# Design review: a nanobody against a bacterial HEPN domain-containing protein

Target, a bacterial HEPN domain-containing protein: MRTPEQVKWDFVQQWRDKARKDLAAGAVLLKEEFEDYDNVGFHAQQAAEKFIKAFLVRHQIEFPKSHDIALLRQLVARVDSRLAEKLAIADALTPYGVEFRYPGDLPAVSQGDGEKALRLAQQTRDLIMESLKSYLDAGRPGGGEPGKK

Starting nanobody, numbered sequentially along the chain: QVQLVESGGGLVQAGDSLTLSCAASGRTFSILIMGWFRQHPGKEREFVASIFLRSGITYYADSVKGRFTISRDDVKNMVYLQMNSLKPEDTAVYYCAAFIEGDGGSRRRLYAYWGQGTQVTVSS

Structure prediction before any mutation:
Amino acid sequence: MRTPEQVKWDFVQQWRDKARKDLAAGAVLLKEEFEDYDNVGFHAQQAAEKFIKAFLVRHQIEFPKSHDIALLRQLVARVDSRLAEKLAIADALTPYGVEFRYPGDLPAVSQGDGEKALRLAQQTRDLIMESLKSYLDAGRPGGGEPGKK
Amino acid sequence: QVQLVESGGGLVQAGDSLTLSCAASGRTFSILIMGWFRQHPGKEREFVASIFLRSGITYYADSVKGRFTISRDDVKNMVYLQMNSLKPEDTAVYYCAAFIEGDGGSRRRLYAYWGQGTQVTVSS
């Protein structure tokens, strides 16, 4: 039976870990010869979204099911307006999680676009992880008072 | 529910400019993306431009890039398509469309909300 603080810490870790997996997937796809750059962008968007959600969980801010980075960033501003301003770089990722999921006449995603998308997601990671550093470095909250179980 | 009404179409000559407008009403705060599509005689609708309303990020079809500009006026709940250097190939019915997360997402189409269209005719 976990305490509320243990549950929160575990969810922050889970969002972070899923975000890292998206970054890794995007990096692999970027280096493959089959030129799947829209999916590089997709994973970059997913990574940025999940890193931001880890921050929102850390600060107990509810968020909708949304791929809109600008919306999630507005929620960050409730706690840290400077971080929200720095995260504006990630707004460019939203289209990869929304419009590029559908077939159509949208412009092709280039290798350069994919590289930039991953760089923006990595910058998002670095901003979020810096903000979470002290919280995560403190480790998982204890199971309550000593001798409890 | 969102209602969309296009205006500003008409007959122009090649090289002219024209501005299309789209007025949105209803649940406008829920709209994530506004877009413009066009349908040439006898063809399926094709993407022209889109704008993400919160971020201002835009996308353009290659055929219009550099000539068309999509923009928004959040106070008036308006989206515009400025069309410069018009060509006869731009002749089409132009449709405004809106996407709200959760209201679309079928495999057939992203956008669930559409206007009735406005005709643009470019004579040579």
């Amino acid at each position: 039976m976990r305490t509320p603080e243990q549950v929160k810490w575990d969810f922050v870790q889970q969002w972070r870990d899923k975000a890292r997996k998206d970054l890794a997937a995007g990096a692999v796809l970027l280096k493959e010869e089959f030129e799947d750059y829209d999916n590089v962008g997709f994973h970059a968007q997913q990574a940025a979204e999940k890193f931001i959600k880890a921050f929102l969980v850390r600060h107990q801010i509810e968020f909708p099911k949304s791929h809109d980075i600008a919306l999630l960033r507005q929620l960050v501003a409730r706690v840290d307006s400077r971080l929200a301003e720095k995260l504006a770089i990630a707004d460019a990722l939203t289209p990869y999680g929304v419009e590029f999921r559908y077939p159509g006449d949208l412009p092709a995603v280039s290798q350069g676009d994919g590289e930039k998308a991953l760089r923006l997601a990595q910058q998002t990671r670095d901003l979020i992880m810096e903000s979470l550093k002290s919280y995560l470095d403190a480790g998982r909250p204890g199971g309550g008072e000593p001798g409890k179980k | 529910q969102v209602q969309l009404v296009e205006s500003g179409g008409g007959l122009v000559q090649a090289g002219d400019s024209l501005t299309l407008s789209c007025a949105a009403s209803g649940r406008t705060f829920s709209i994530l993306i506004m877009g413009w599509f066009r349908q040439h005689p006898g063809k399926e609708r094709e993407f022209v431009a889109s704008i993400f309303l919160r971020s201002g990020i835009t996308y353009y079809a290659d055929s219009v890039k550099g000539r068309f500009t999509i923009s928004r006026d959040d106070v008036k709940n308006m989206v515009y398509l400025q069309m410069n250097s018009l060509k006869p190939e731009d002749t089409a019915v132009y449709y405004c469309a809106a996407f709200i997360e959760g209201d679309g997402g079928s495999r057939r189409r992203l956008y669930a909300y559409w206007g009735q269209g406005t005709q643009v005719t470019v004579s040579s």

All structures and effects on binding were computed, and none was tested experimentally.

## 1. R54G/R109K/L110S

With R54G/R109K/L110S, the modelled interface deteriorated relative to the starting design. In the binder, CDR2 residue R54 had formed a salt bridge with target D68 and lain against target L71. In CDR3, L110 had contacted target E99 and Y102, while R109 only grazed the latter. Shortening R54 and L110 probably sacrificed charge pairing and packing, but the variant could not be placed reliably.

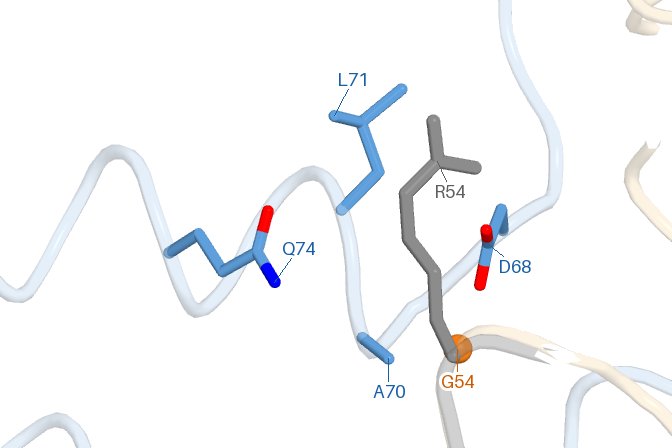
R54G, overlaid on the earlier pose near target D68 and L71, with the old side chain gray, the new one orange and target residues blue. In every panel, a dashed line is a polar contact in that particular model; some don't hold up in repeat predictions, and the text doesn't count them.

## 2. L32Y/S106L/L110D

L32Y/S106L/L110D also made the modelled interface deteriorate. CDR1 residue L32 had rested against target D68 and V98, and CDR3 residue S106 had brushed target Y102. No dependable pose emerged, though tyrosine may have crowded its site, and aspartate at binder position 110 may have repelled target E99.

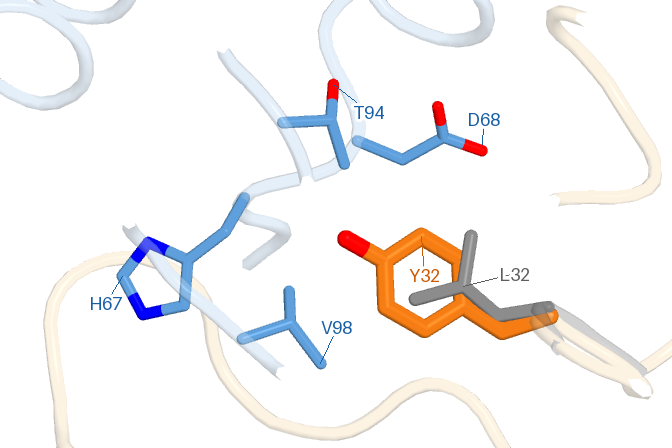
L32Y, overlaid on the earlier pose near target D68 and V98.

## 3. I33F/I57R/E101M

The modelled interface deteriorated after I33F/I57R/E101M, one replacement in each CDR. Binder I33 had contacted target E99, I57 had contacted target A92, and E101 had hydrogen-bonded to target S66 and the H67 backbone. Methionine was unlikely to preserve those bonds, and the two larger side chains may have fitted poorly, but the new contacts were uncertain.

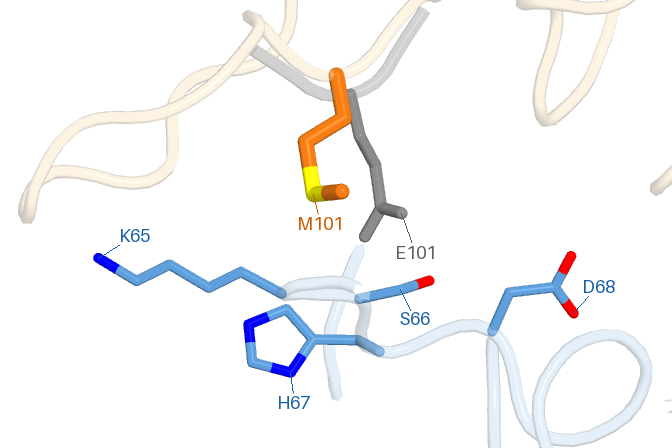
E101M, superimposed on the earlier pose beside target S66 and H67.

## 4. R54Q/Y59F

The CDR2 pair R54Q/Y59F caused the modelled interface to deteriorate. Phenylalanine retained the ring that Y59 had set against target P95 and F100, whereas neutral glutamine could not form a salt bridge with target D68. That made R54Q the likelier cause, although there was no trustworthy pose to check.

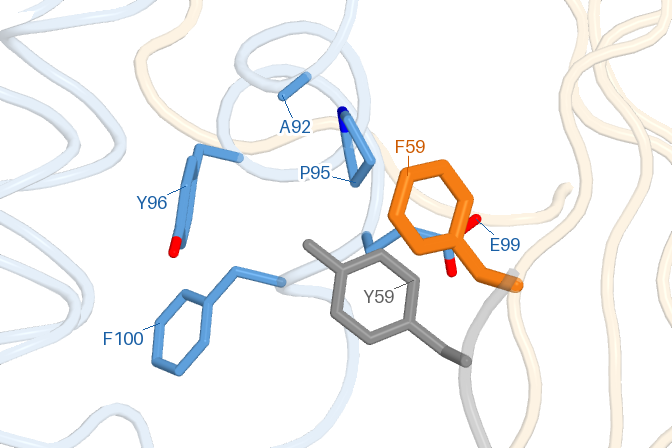
Y59F beside target P95 and F100.

## 5. I57F/Y111L

Under I57F/Y111L, the modelled interface deteriorated. Phenylalanine added bulk where binder I57 had met target A92, and leucine removed the hydroxyl of CDR3 residue Y111, a hydrogen-bond partner of target E99. With the variant's placement unresolved, neither replacement could be singled out.

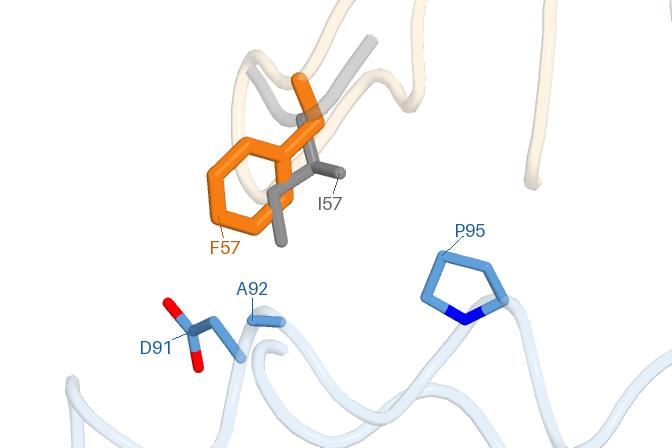
I57F near target D91, A92 and P95.

## 6. R54S/S106Y/Y111L

R54S/S106Y/Y111L likewise led the modelled interface to deteriorate. The replacements removed the binder side chains bonded to target D68 and E99 and enlarged one near target Y102. Losing the salt bridge plausibly contributed, but the model gave no clear arrangement of the partners.

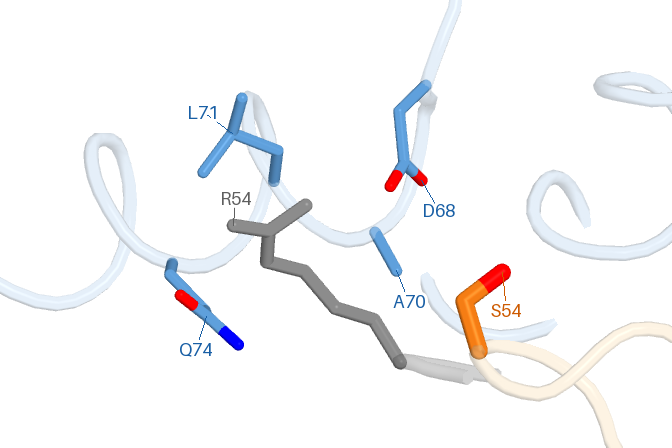
R54S near target D68, A70 and L71.

## 7. R54H/R109K

The modelled interface deteriorated with R54H/R109K, so the starting design remained the current lead. Lysine conserved the charge at a marginal contact with target Y102. Histidine, shorter than arginine and mostly neutral, was probably a poorer partner for target D68, although its contacts could not be established.

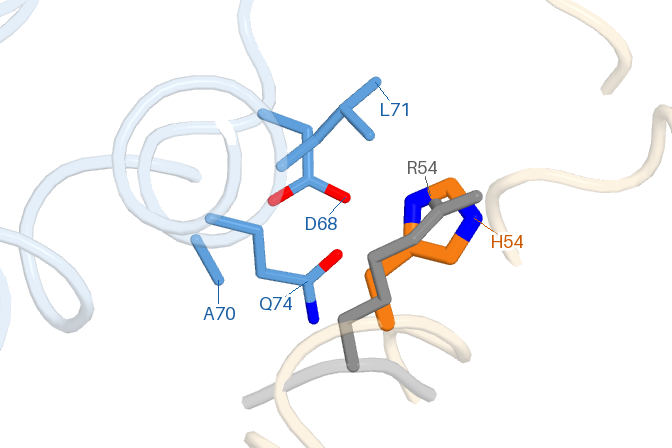
R54H near target D68, A70 and L71.

## 8. F52Y/S55A

With F52Y/S55A in CDR2, the modelled interface improved greatly, and the variant became the current lead. Binder F52 had lain against target T94, P95, V98 and E99. Y52 instead contacted target D68, A70, D91 and T94, hydrogen-bonding to D68, T94 and the A70 backbone. Binder A55 kept serine's contact with target D91. Elsewhere, framework F47 gained packing against target P107, and binder R54 against target D68.

The added hydroxyl seemed to suit this partly polar patch, letting one ring both pack and hydrogen-bond, but neither replacement was tried alone.

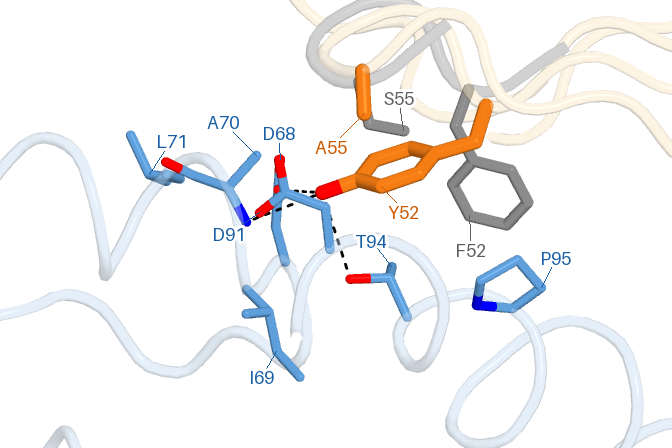
F52Y/S55A among target D68, A70, D91 and T94.

## 9. R54V/R108M

R54V/R108M made the modelled interface deteriorate sharply against the new lead. Binder V54 reached only target A70, losing the D68 salt bridge and the packing against D68 and L71. In CDR3, M108 lost arginine's faint contact with target Y102. The pose shifted: binder Y52 traded target D68 for E99, I57 gained target P95, and F47 left target P107. Short, uncharged valine apparently could not anchor CDR2 as arginine had, though R108M may have contributed.

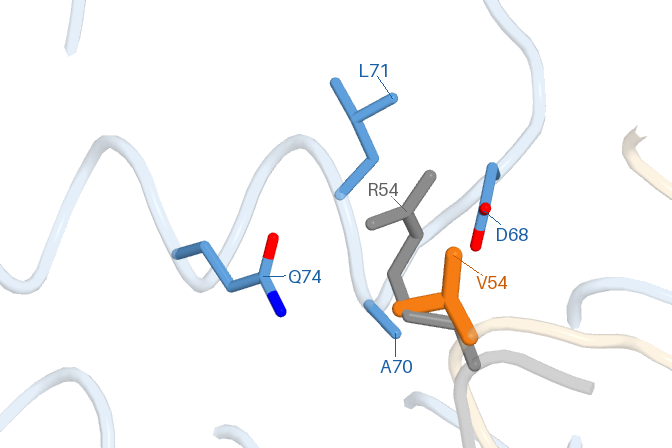
R54V beside target D68, A70 and L71.

## 10. S50L/Y52N/R54K

The modelled interface deteriorated severely with S50L/Y52N/R54K, all in CDR2. Leucine removed the hydroxyl that had bonded to target E99, asparagine removed the ring lying against target A70 and T94, and lysine kept the charge facing target D68 without arginine's branched hydrogen-bonding group. Any of these could have mattered, and no reliable pose remained.

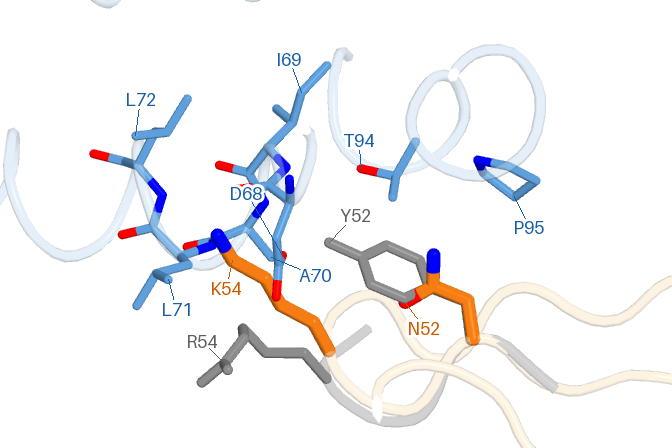
Y52N/R54K, overlaid on the earlier pose near target D68, A70 and T94.

## 11. S50T/Y59F/S106G

After S50T/Y59F/S106G, the modelled interface improved, and all three replacements joined the current lead. Binder T50 kept the hydrogen bond to target E99 and added packing there, consistent with its extra methyl group. Binder F59 retained target P95 and F100 and gained L106, a nonpolar setting suited to phenylalanine. Binder G106 brushed target Y102, where serine had no longer made steady contact.

The pose shifted, with the same exchanges at binder F47, Y52 and I57 as in trial 9, so the added packing was a more plausible explanation than those exchanges. The result also suggested that Y59F had not been the problem in trial 4.

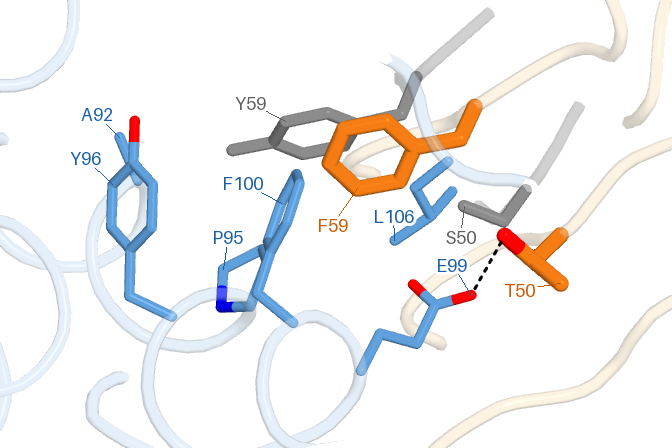
S50T/Y59F near target P95, E99, F100 and L106.

## 12. A55R/R109Y

A55R/R109Y caused the modelled interface to deteriorate markedly. Binder A55 had sat against target D91, and R109 had grazed target Y102. Although arginine could in principle pair with aspartate, the site may have lacked room for it. The variant's position was uncertain, and R109Y could also have been responsible.

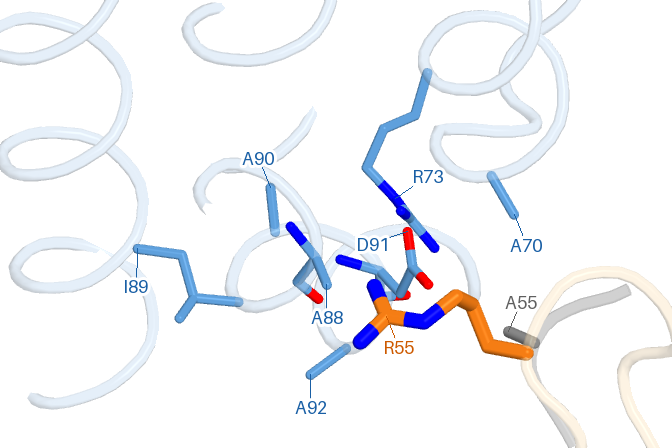
A55R, superimposed on the earlier pose near target D91 and A92.

## 13. R54K/A55P/G106S

With R54K/A55P/G106S, the modelled interface deteriorated steeply. Lysine may have matched target D68, A70 and L71 less well than arginine, and proline may have distorted CDR2 beside target D91. Serine reversed the earlier replacement near target Y102. No credible pose was available to distinguish these effects.

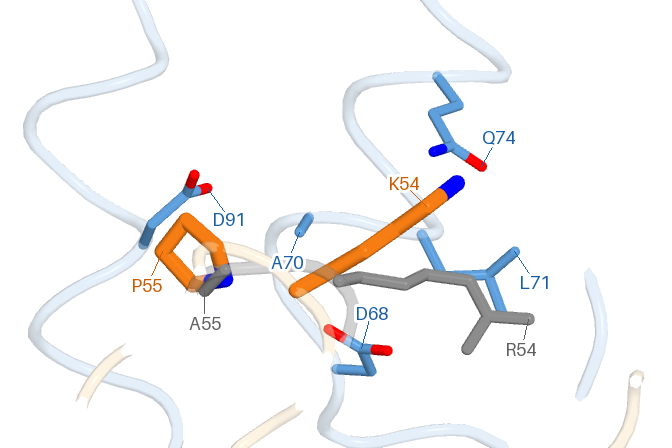
R54K/A55P, overlaid on the earlier pose near target D68, L71 and D91.

## 14. F99Y/R109K

F99Y/R109K in CDR3 left the modelled interface essentially unchanged, and the current lead was kept. Binder Y99 contacted target V98 as phenylalanine had, and K109 still only skimmed target Y102. This tolerance of R109K pointed further toward R54H as the liability in trial 7.

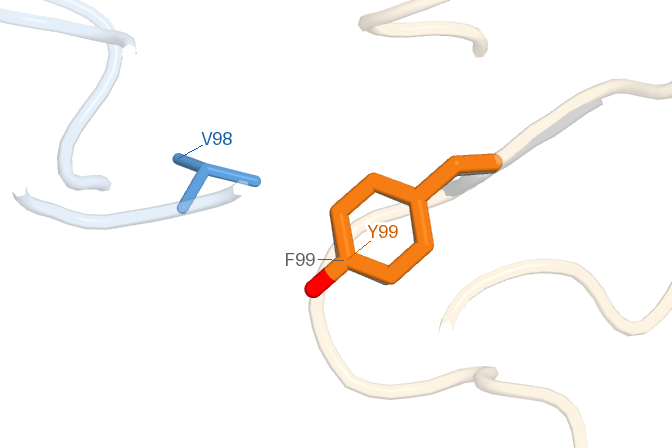
F99Y beside target V98.

## 15. I33T/D103S/Y111I

The modelled interface improved with I33T/D103S/Y111I, which became the current lead. Binder I33 had contacted target E99, Y111 by then only grazed it, and CDR3 residue D103 had no stable partner. None of the new residues held a steady target contact, so their own contacts did not explain the gain.

The pose shifted, however. Framework F37 met target Y102, while F47 exchanged target D105 for G104 and formed a backbone hydrogen bond with target P103. Binder T50 and Y52 lost their hydrogen bonds to target E99. The benefit may therefore have come indirectly, from reseating the nanobody.

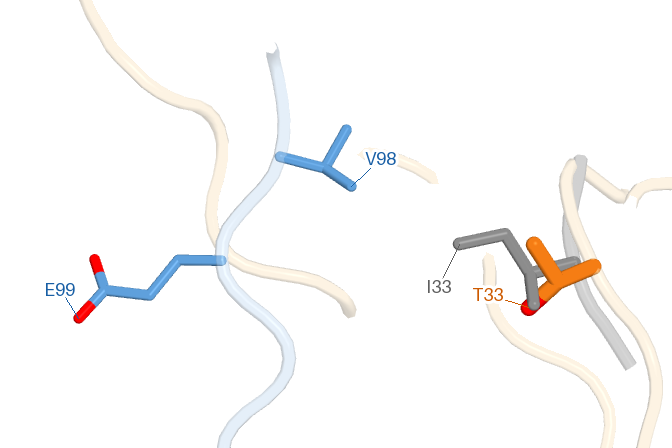
I33T near target V98 and E99.

## The resulting design and what the target favored

The best design carried I33T/S50T/F52Y/S55A/Y59F/D103S/S106G/Y111I. Its modelled interface was greatly improved over the start and was predicted with confidence.

Final sequence: QVQLVESGGGLVQAGDSLTLSCAASGRTFSILTMGWFRQHPGKEREFVATIYLRAGITFYADSVKGRFTISRDDVKNMVYLQMNSLKPEDTAVYYCAAFIEGSGGGRRRLIAYWGQGTQVTVSS

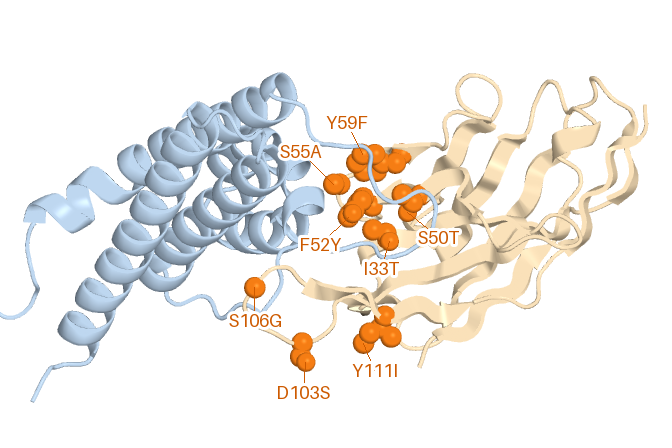
The final complex, with the target pale blue, the binder pale orange and side chains differing from the start as orange spheres.

The predictions favored arginine at binder position 54, pairing with target D68 and lying against A70 and L71. Every variant replacing it fared worse, even with lysine, although each carried other replacements. Nearby, they favored tyrosine at 52 against target T94 and P95, a small residue at 55 against target D91, isoleucine at 57 against target A92, and phenylalanine at 59 against target P95 and L106.

Beyond CDR2, the final model used nonpolar binder residues, mostly aromatic (L32, F37, F47, F99, L110, A112 and W114), to cover the target loop from V98 to G104. Binder E101 hydrogen-bonded to target S66 and H67, and R107 formed a salt bridge with target D38 and a hydrogen bond with N39. The backbone of binder G106 bonded to target H67, and that of R108 to target G97 and E99. Several of these positions were never varied.

The predictions argued against combinations that removed the ring at binder position 52, put arginine or proline at 55, enlarged 33 or 57, removed the carboxylate at 101, or made 110 polar. They did not require side-chain hydrogen bonds to target E99.